# Swapping side chains on a nanobody against endoglucanase I

The target is endoglucanase I from Rhynchosporium: MPIKIQDLQHINIEMQWTYGLGSEPAVSTNVSDLIRYNVNTNVAIDMFLDDAQENSESSTQAKFEIMVWFASWGNNTFPIGFGNTTVSTYVLNGTTFNLYVGQNSNKQEVFTWLATNQTETFVGDITPLLSEITTMGNTSYPTGSTYLGHLSLGSEAFSANTSVIFTVPTLSLDIQGQPK

The starting nanobody, numbered sequentially rather than by an antibody scheme: QVQLQESGGGLVQAGGSLRLSCAASGGDIIDYAMAWFRQAPGKAREFAAGIRWFNGYTDYEDSVKGRFTISRDNAKNTMYLQMNSLKPEDTAVYYCAAVLAVLVDDFADEDDYDYWGKGTQVTVSS

Folding the sequences together gives this model.
Amino acid sequence: MPIKIQDLQHINIEMQWTYGLGSEPAVSTNVSDLIRYNVNTNVAIDMFLDDAQENSESSTQAKFEIMVWFASWGNNTFPIGFGNTTVSTYVLNGTTFNLYVGQNSNKQEVFTWLATNQTETFVGDITPLLSEITTMGNTSYPTGSTYLGHLSLGSEAFSANTSVIFTVPTLSLDIQGQPK
Amino acid sequence: QVQLQESGGGLVQAGGSLRLSCAASGGDIIDYAMAWFRQAPGKAREFAAGIRWFNGYTDYEDSVKGRFTISRDNAKNTMYLQMNSLKPEDTAVYYCAAVLAVLVDDFADEDDYDYWGKGTQVTVSS
Repeated sequence: MPIKIQDLQHINIEMQWTYGLGSEPAVSTNVSDLIRYNVNTNVAIDMFLDDAQENSESSTQAKFEIMVWFASWGNNTFPIGFGNTTVSTYVLNGTTFNLYVGQNSNKQEVFTWLATNQTETFVGDITPLLSEITTMGNTSYPTGSTYLGHLSLGSEAFSANTSVIFTVPTLSLDIQGQPK
Repeated sequence: QVQLQESGGGLVQAGGSLRLSCAASGGDIIDYAMAWFRQAPGKAREFAAGIRWFNGYTDYEDSVKGRFTISRDNAKNTMYLQMNSLKPEDTAVYYCAAVLAVLVDDFADEDDYDYWGKGTQVTVSS
């Protein structure tokens, strides 16, 4: 990376996760425990993009942020743009994602694909979620020539009244593009 | 444009169980917070249980905590209220309600809700 969206062949993810309290990995996520301790968090892919290759590598300088939220918990956990009209819907390997669009405090345009049915696992190629955005005909959106320069997979812990542990017993990430 | 239809009410003896359903249509329910409110004869309507659809966050009124369980089924666009260990004081008309999740911090404020079902009667005999 960086790689233009149009040059991506796949971003294959196989992932299994749990959220627990304290320092012991959880076998499964106990939502009641997360509620009791006011845990506000997500499980997401976070991507940064820019038409300028060098800017796409920086989470603070990139013009665009594309997120895929597989799970979230808490009453104060919302993707940016939630509450606006859903911009698009896409079904990927049996999981339906709704697209929300908004701007963060860094003035980056944030595109969040929110899974409408959250689980503790995901298997699939998420590249269509990037390319779908490029086909929407909005001149302010990323295009096929926009660089994907930064990708992270994990959890954003917004707040919690106790220690939490995010556990990923299964993780495979394979990003393939055409040679530059 | 969200429409809500409750079902599952009826007569049950104290200590018994009942499950209410609230079927939602006419909108993308994932954007919504939903709740059950109840109104006993001669009393103000009060919050019983609430859920944020997209992430499953729930809260309960203290008097039902541990006895009632709110849940949802995404495939059916249906919210449920499982009511166990029922008491005569649980006798009420139960209403489901919905509002965009970003517009509500506290499930219990009935004035925040934009969409309401017509209600279903639950009667708990002693």

Nothing here was measured experimentally; structures and binding effects are all computed predictions.

## A101M

The first design changes A101, in the binder's CDR3 loop, to methionine. The alanine rests against the target's F78. If A101M is engineered into this binder, the target is predicted to find it a far looser partner.

No reliable bound arrangement emerges, perhaps because the longer side chain has no room beside that ring. The starting nanobody remains the template, the best design so far and the base for the next swap.

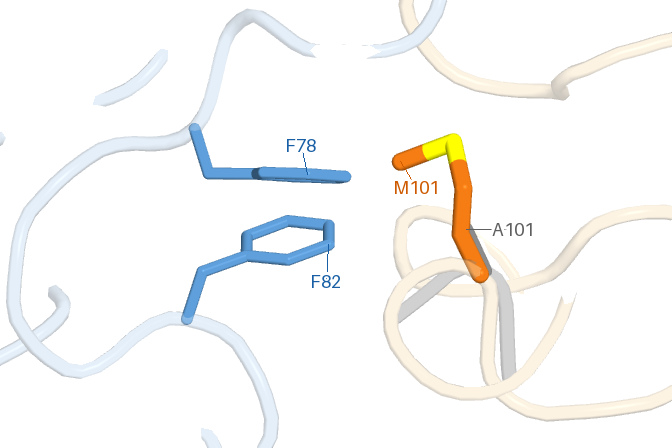
A101M beside target F78 and F82, with the old side chain in gray, the new one in orange and target residues in blue. The close-ups each come from a single predicted structure, whose polar contacts are dashed; the text follows the consensus of the predictions, so the two can differ.

## N55L and Y57M

In CDR2, binder N55 lies against target S72 and W73 and hydrogen-bonds to the G74 backbone, while Y57 touches target I35, G74 and N75. The model suggests that swapping in N55L and Y57M leaves affinity much lower than before.

The binder's placement becomes uncertain. Leucine cannot make asparagine's hydrogen bond and methionine lacks tyrosine's flat ring, so either could be responsible.

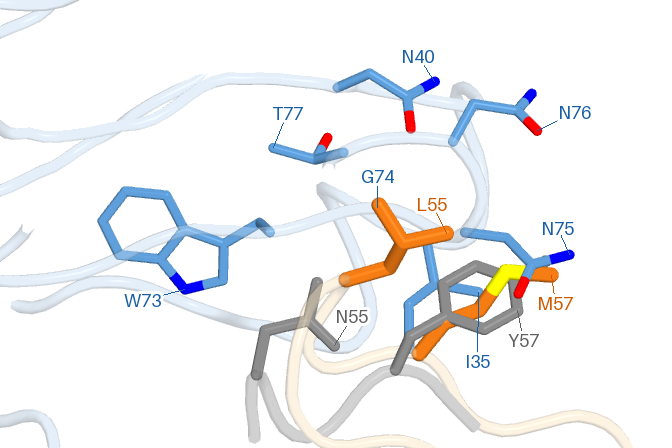
N55L and Y57M, overlaid on the template's pose, near target I35, W73, G74 and N75.

## G56D and V102D

This design puts aspartate at both G56 in CDR2, which grazes target I35, and V102 in CDR3, which sits on target F78, F82 and G83. Introduced into the template, the pair produces a large loss in predicted binding.

There is no trustworthy complex to inspect. Burying a charge against phenylalanines is probably costly, though replacing the flexible glycine may also hurt.

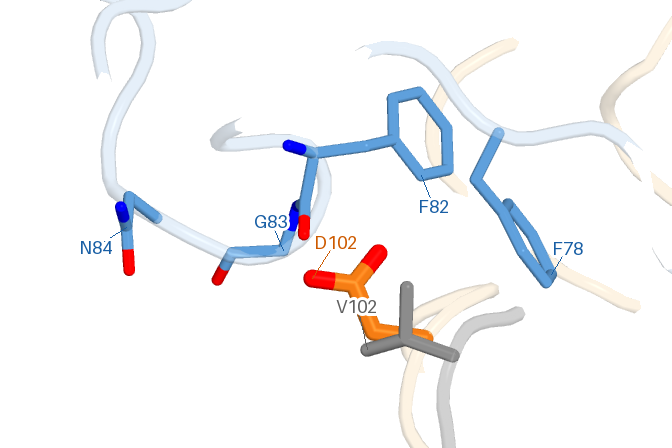
V102D, superimposed on the template's pose, by target F78, F82 and G83.

## D31S and Y57L

D31S shortens a CDR1 residue that hydrogen-bonds to target Y100, and Y57L removes the ring lying on target I35, G74 and N75. It seems from the prediction that these swaps are strongly unfavorable to binding.

The model cannot place this binder with confidence. Serine may fall short of its partner, or leucine may fit the tyrosine's site poorly.

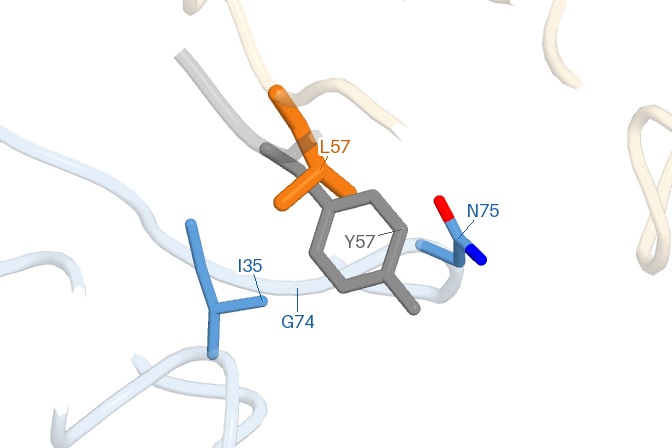
Y57L with target I35, G74 and N75.

## T58F

T58, in CDR2, only brushes target I35. If T58F is built into the template, the target is expected to find it a tighter partner.

The phenylalanine settles against V31, S32 and I35 on a target helix. It probably helps by covering surface that the short threonine could hardly reach, including the greasy isoleucine. This design becomes the template.

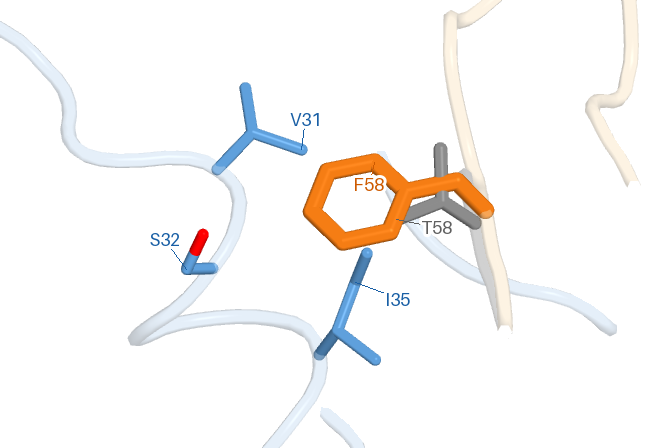
T58F next to target V31, S32 and I35.

## N55E

Glutamate replaces binder N55, the asparagine that touches target S72 and W73 and bonds to the G74 backbone. The model suggests that N55E leaves affinity far lower than before.

No convincing pose is found, and this time a single swap is responsible. Glutamate is longer, charged and unable to donate a hydrogen bond, so it may be a poor match for this stretch of backbone.

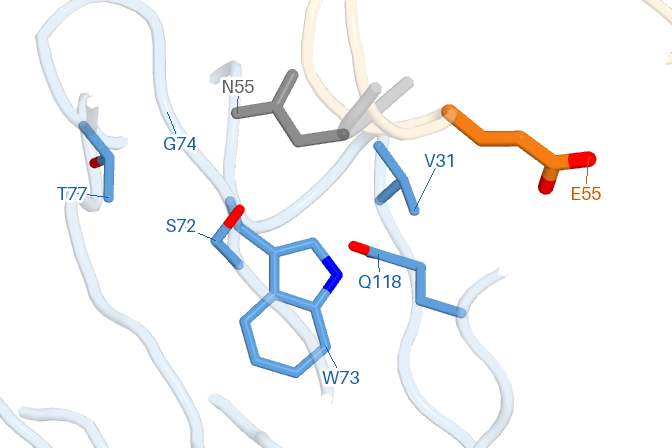
N55E, laid over the template's pose, near target S72, W73 and G74.

## Y57I and F58Y

Y57I puts a branched side chain where tyrosine meets target I35, G74 and N75, and F58Y adds a hydroxyl to the ring on target V31, S32 and I35. Together in the template, they produce a steep drop in computed binding.

The bound geometry is unresolved. Losing the ring at 57 is a plausible cause, but so is pressing a polar group against the helix.

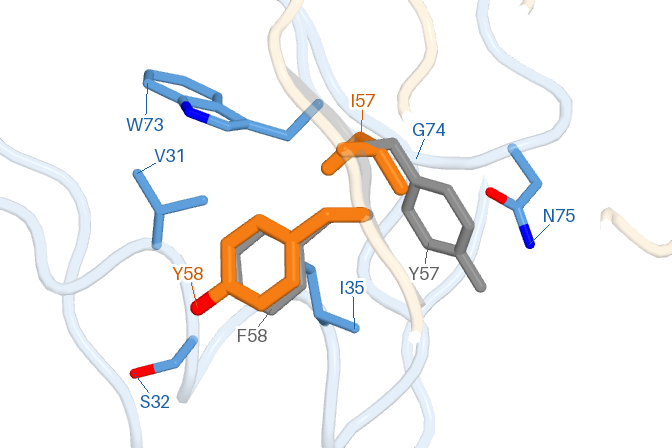
Y57I and F58Y among target V31, S32, I35, G74 and N75.

## Y57W

Here binder Y57 alone changes, offering a larger aromatic to target I35, G74 and N75. In the model, Y57W appears highly unfavorable to binding.

The binder has no dependable placement. Being aromatic is apparently not enough here: the site may need tyrosine's particular size or its hydroxyl.

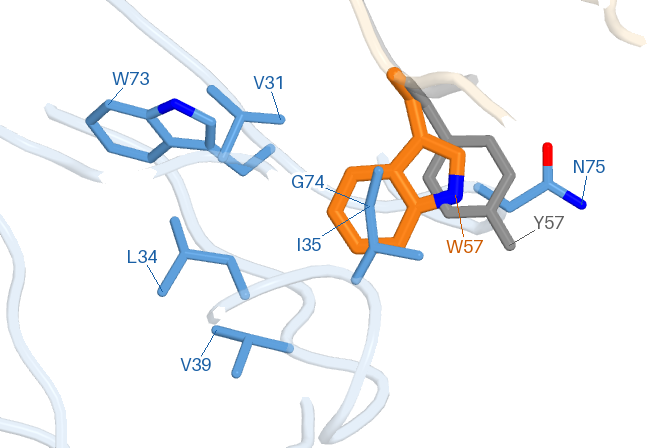
Y57W with target I35, W73, G74 and N75.

## D31F and Y57Q

Binder D31 leans on target Y100 and hydrogen-bonds to it, while Y57 covers target I35, G74 and N75. With D31F and Y57Q engineered in, the target is predicted to find the binder a much looser partner.

The structure is too uncertain to show new contacts. The other losses involving position 57 cast suspicion on glutamine, although the phenylalanine's effect cannot be separated out.

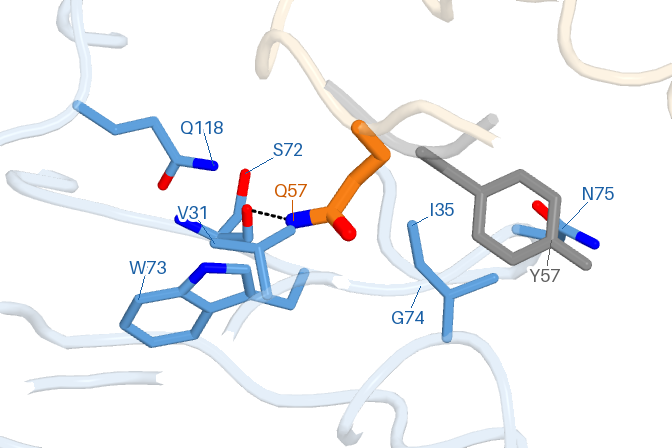
Y57Q near target I35, G74 and N75.

## G56R

Arginine replaces binder G56, which makes only glancing contact with target V31 in the current template. The calculation suggests that G56R leaves affinity far below the template's.

Again no credible complex forms. A residue with little contact can still matter: glycine may let CDR2 adopt its shape, or fit where a side chain would collide with the target.

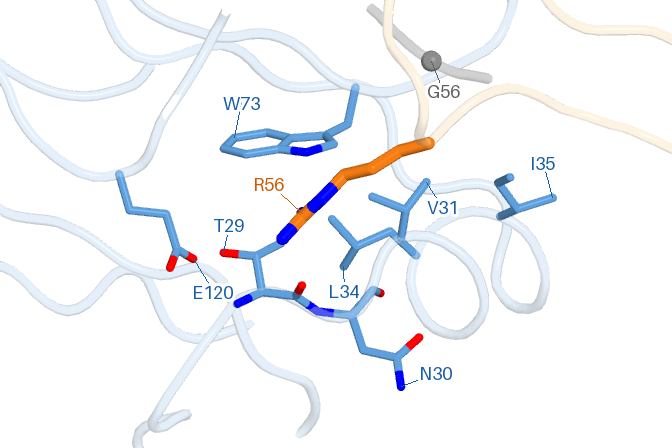
G56R, placed on the template's pose, near target V31, L34, I35 and W73.

## D31L and F54H

D31L removes the acid bonded to target Y100. F54H, in CDR2, puts a polar ring where phenylalanine touches target F78, P79, F82 and L114. Introduced into the template, the pair produces a gain in predicted binding.

L31 lies against target F82 and Y100. H54 keeps contact with target F78, F82 and L114 and adds a hydrogen bond to the T77 backbone. Meanwhile, binder D28 shifts its hydrogen bond from target N98 to T86. Better nonpolar packing, the new backbone bond or both could explain the gain. Both swaps join T58F in the template.

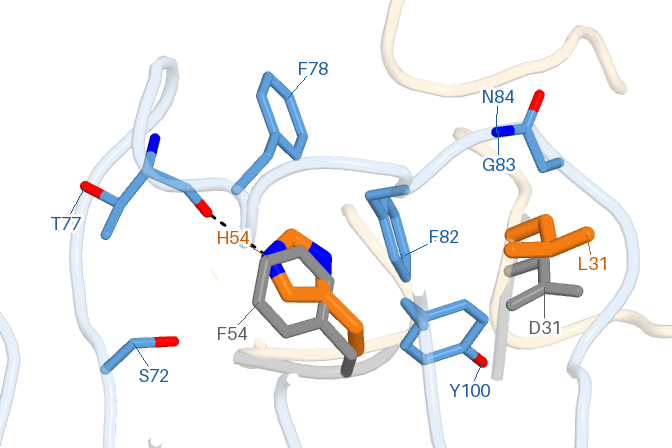
D31L and F54H with target T77, F78, F82 and Y100.

## I30F

I30, in CDR1, rests on target T116. It seems that I30F, when placed in the template, is favorable to modelled binding.

The ring reaches target F82, Y100 and L114 while keeping T116. Binder L31 also picks up target N84 and T85, and binder L100 meets N84. The larger side chain likely fills out a hydrophobic patch and helps seat the neighboring loops. I30F is carried forward.

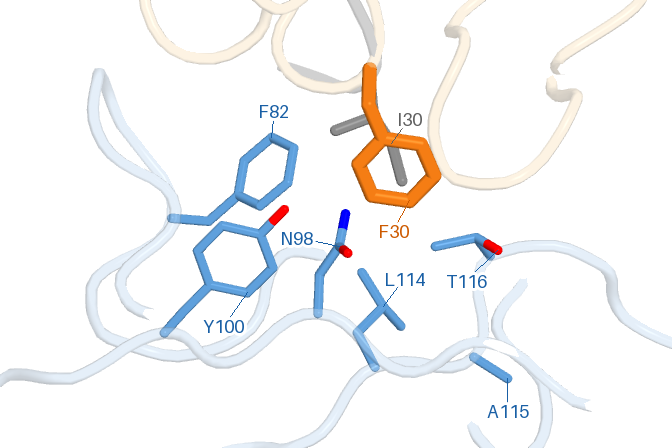
I30F among target F82, Y100, L114 and T116.

## V102F

Phenylalanine now replaces V102, the CDR3 residue on target F78, F82 and G83. If V102F is engineered in, the target is expected to find the binder an essentially unchanged partner.

The new ring contacts only target G83, so the added bulk brings no aromatic packing. The contacts do not explain why giving up F78 and F82 costs so little. The template keeps valine.

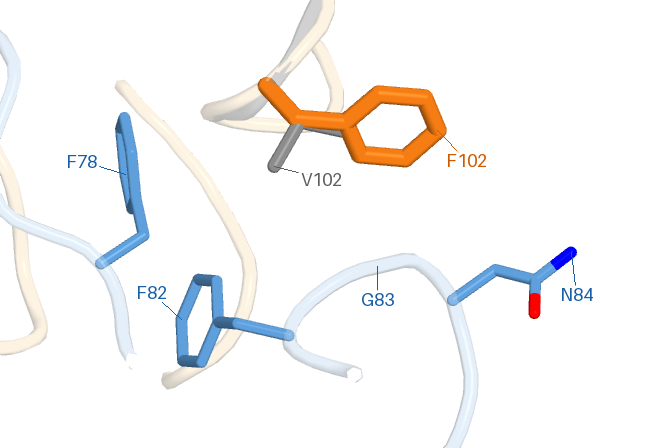
V102F beside target F78, F82 and G83.

## F30N

This swap puts a small amide in place of the binder ring that spans target F82, Y100, L114 and T116. The model suggests that F30N leaves affinity much lower than before.

Asparagine merely skims target F82, N98 and Y100. Binder L31 also loses target T85, and binder L100 loses target N84. This supports the idea that position 30 needs hydrophobic bulk, and F30 stays.

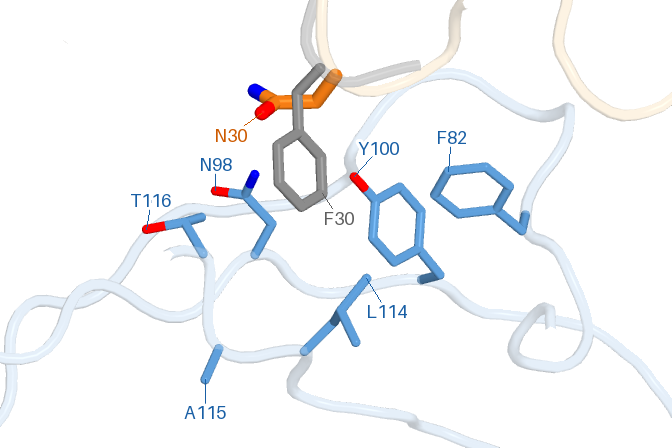
F30N with target F82, N98, Y100 and L114.

## F107Y

F107, in CDR3, sits just within reach of target N75. Introduced into the template, F107Y produces a loss in computed binding.

Tyrosine makes the same faint contact. Elsewhere, binder R52 gains packing on target F78, but binder L31 parts from target N84 and T85, and binder L100 from N84. The local contacts offer no explanation, though the hydroxyl might shift the loops indirectly. The swap is dropped.

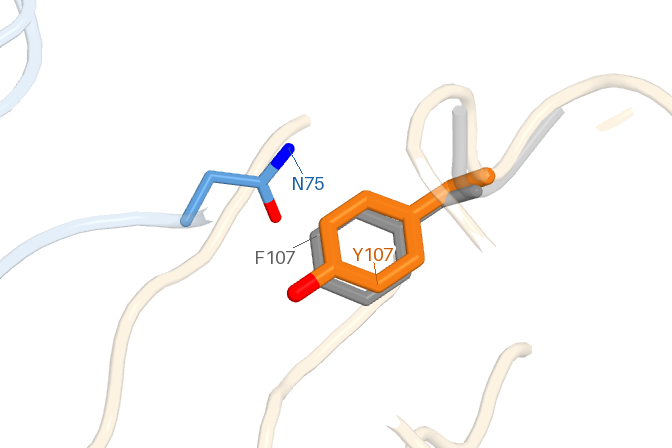
F107Y near target N75.

## L31Q

Glutamine replaces binder L31, which touches target F82, N84, T85 and Y100. It seems that L31Q is roughly inconsequential for predicted binding.

Q31 lies against target F82, G83 and Y100 and hydrogen-bonds to the backbone of G83 and N84, while binder L100 loses its N84 contact. The new polar bonds plausibly offset the lost packing. Leucine remains in the template.

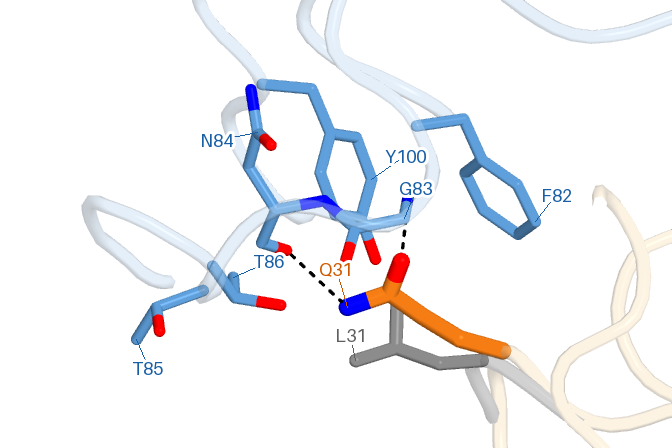
L31Q with target F82, G83, N84 and Y100.

## L31D and Y57M

L31D restores the original aspartate where leucine meets target F82, N84, T85 and Y100, and Y57M replaces the ring on target I35, G74 and N75. With both built in, the target is predicted to find the binder a far looser partner.

D31 touches target F82 and Y100 and regains the Y100 hydrogen bond, but misses N84 and T85. M57 keeps target I35 and G74 and trades N75 for W73. Binder D28 and framework N74 lose their hydrogen bonds to target T86 and the T116 backbone, respectively, and binder L100 leaves target N84. Either swap could be behind this wider loosening, and neither is kept.

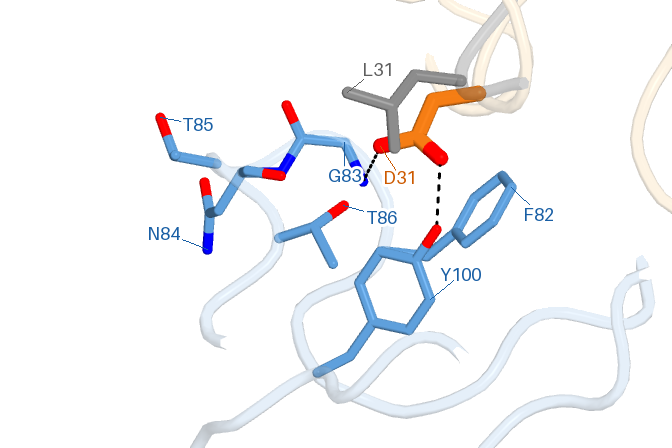
L31D near target F82, N84, T85 and Y100.

## The final design

The best design carries I30F, D31L, F54H and T58F. It is predicted to bind far better than the starting nanobody, with a confidently modelled interface.

Its sequence: QVQLQESGGGLVQAGGSLRLSCAASGGDIFLYAMAWFRQAPGKAREFAAGIRWHNGYFDYEDSVKGRFTISRDNAKNTMYLQMNSLKPEDTAVYYCAAVLAVLVDDFADEDDYDYWGKGTQVTVSS

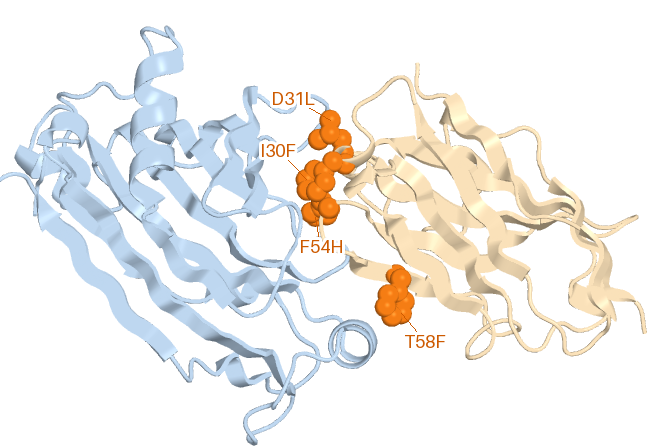
The whole final complex, with the target in pale blue, the binder in pale orange and side chains that differ from the start as orange spheres.

## What this target wants

The predictions favor covering the target's hydrophobic patch of F78, F82, Y100 and L114. Binder position 30 does best with a large nonpolar ring and poorly with a small amide. Position 31, at the patch's edge, accepts leucine or glutamine about equally. Histidine at 54 combines packing with a backbone hydrogen bond, though its gain is seen only alongside D31L. In CDR3, alanine suits 101, and valine is enough at 102.

Around the target's helix and its G74 and N75, the predictions favor phenylalanine at binder position 58, with N55, G56 and Y57 left intact. Every design that alters one of those three fares far worse, including a single swap at each. Binder D28, R52, N74 and D105 supply further hydrogen bonds, but their importance is untested.

The changes to avoid, by these predictions, are a long side chain at 101, charge at 55 or 56, a replacement for tyrosine at 57 and a hydroxyl on the ring at 107. Aspartate at 102 and tyrosine at 58 are also suspect, although each appears only with another swap.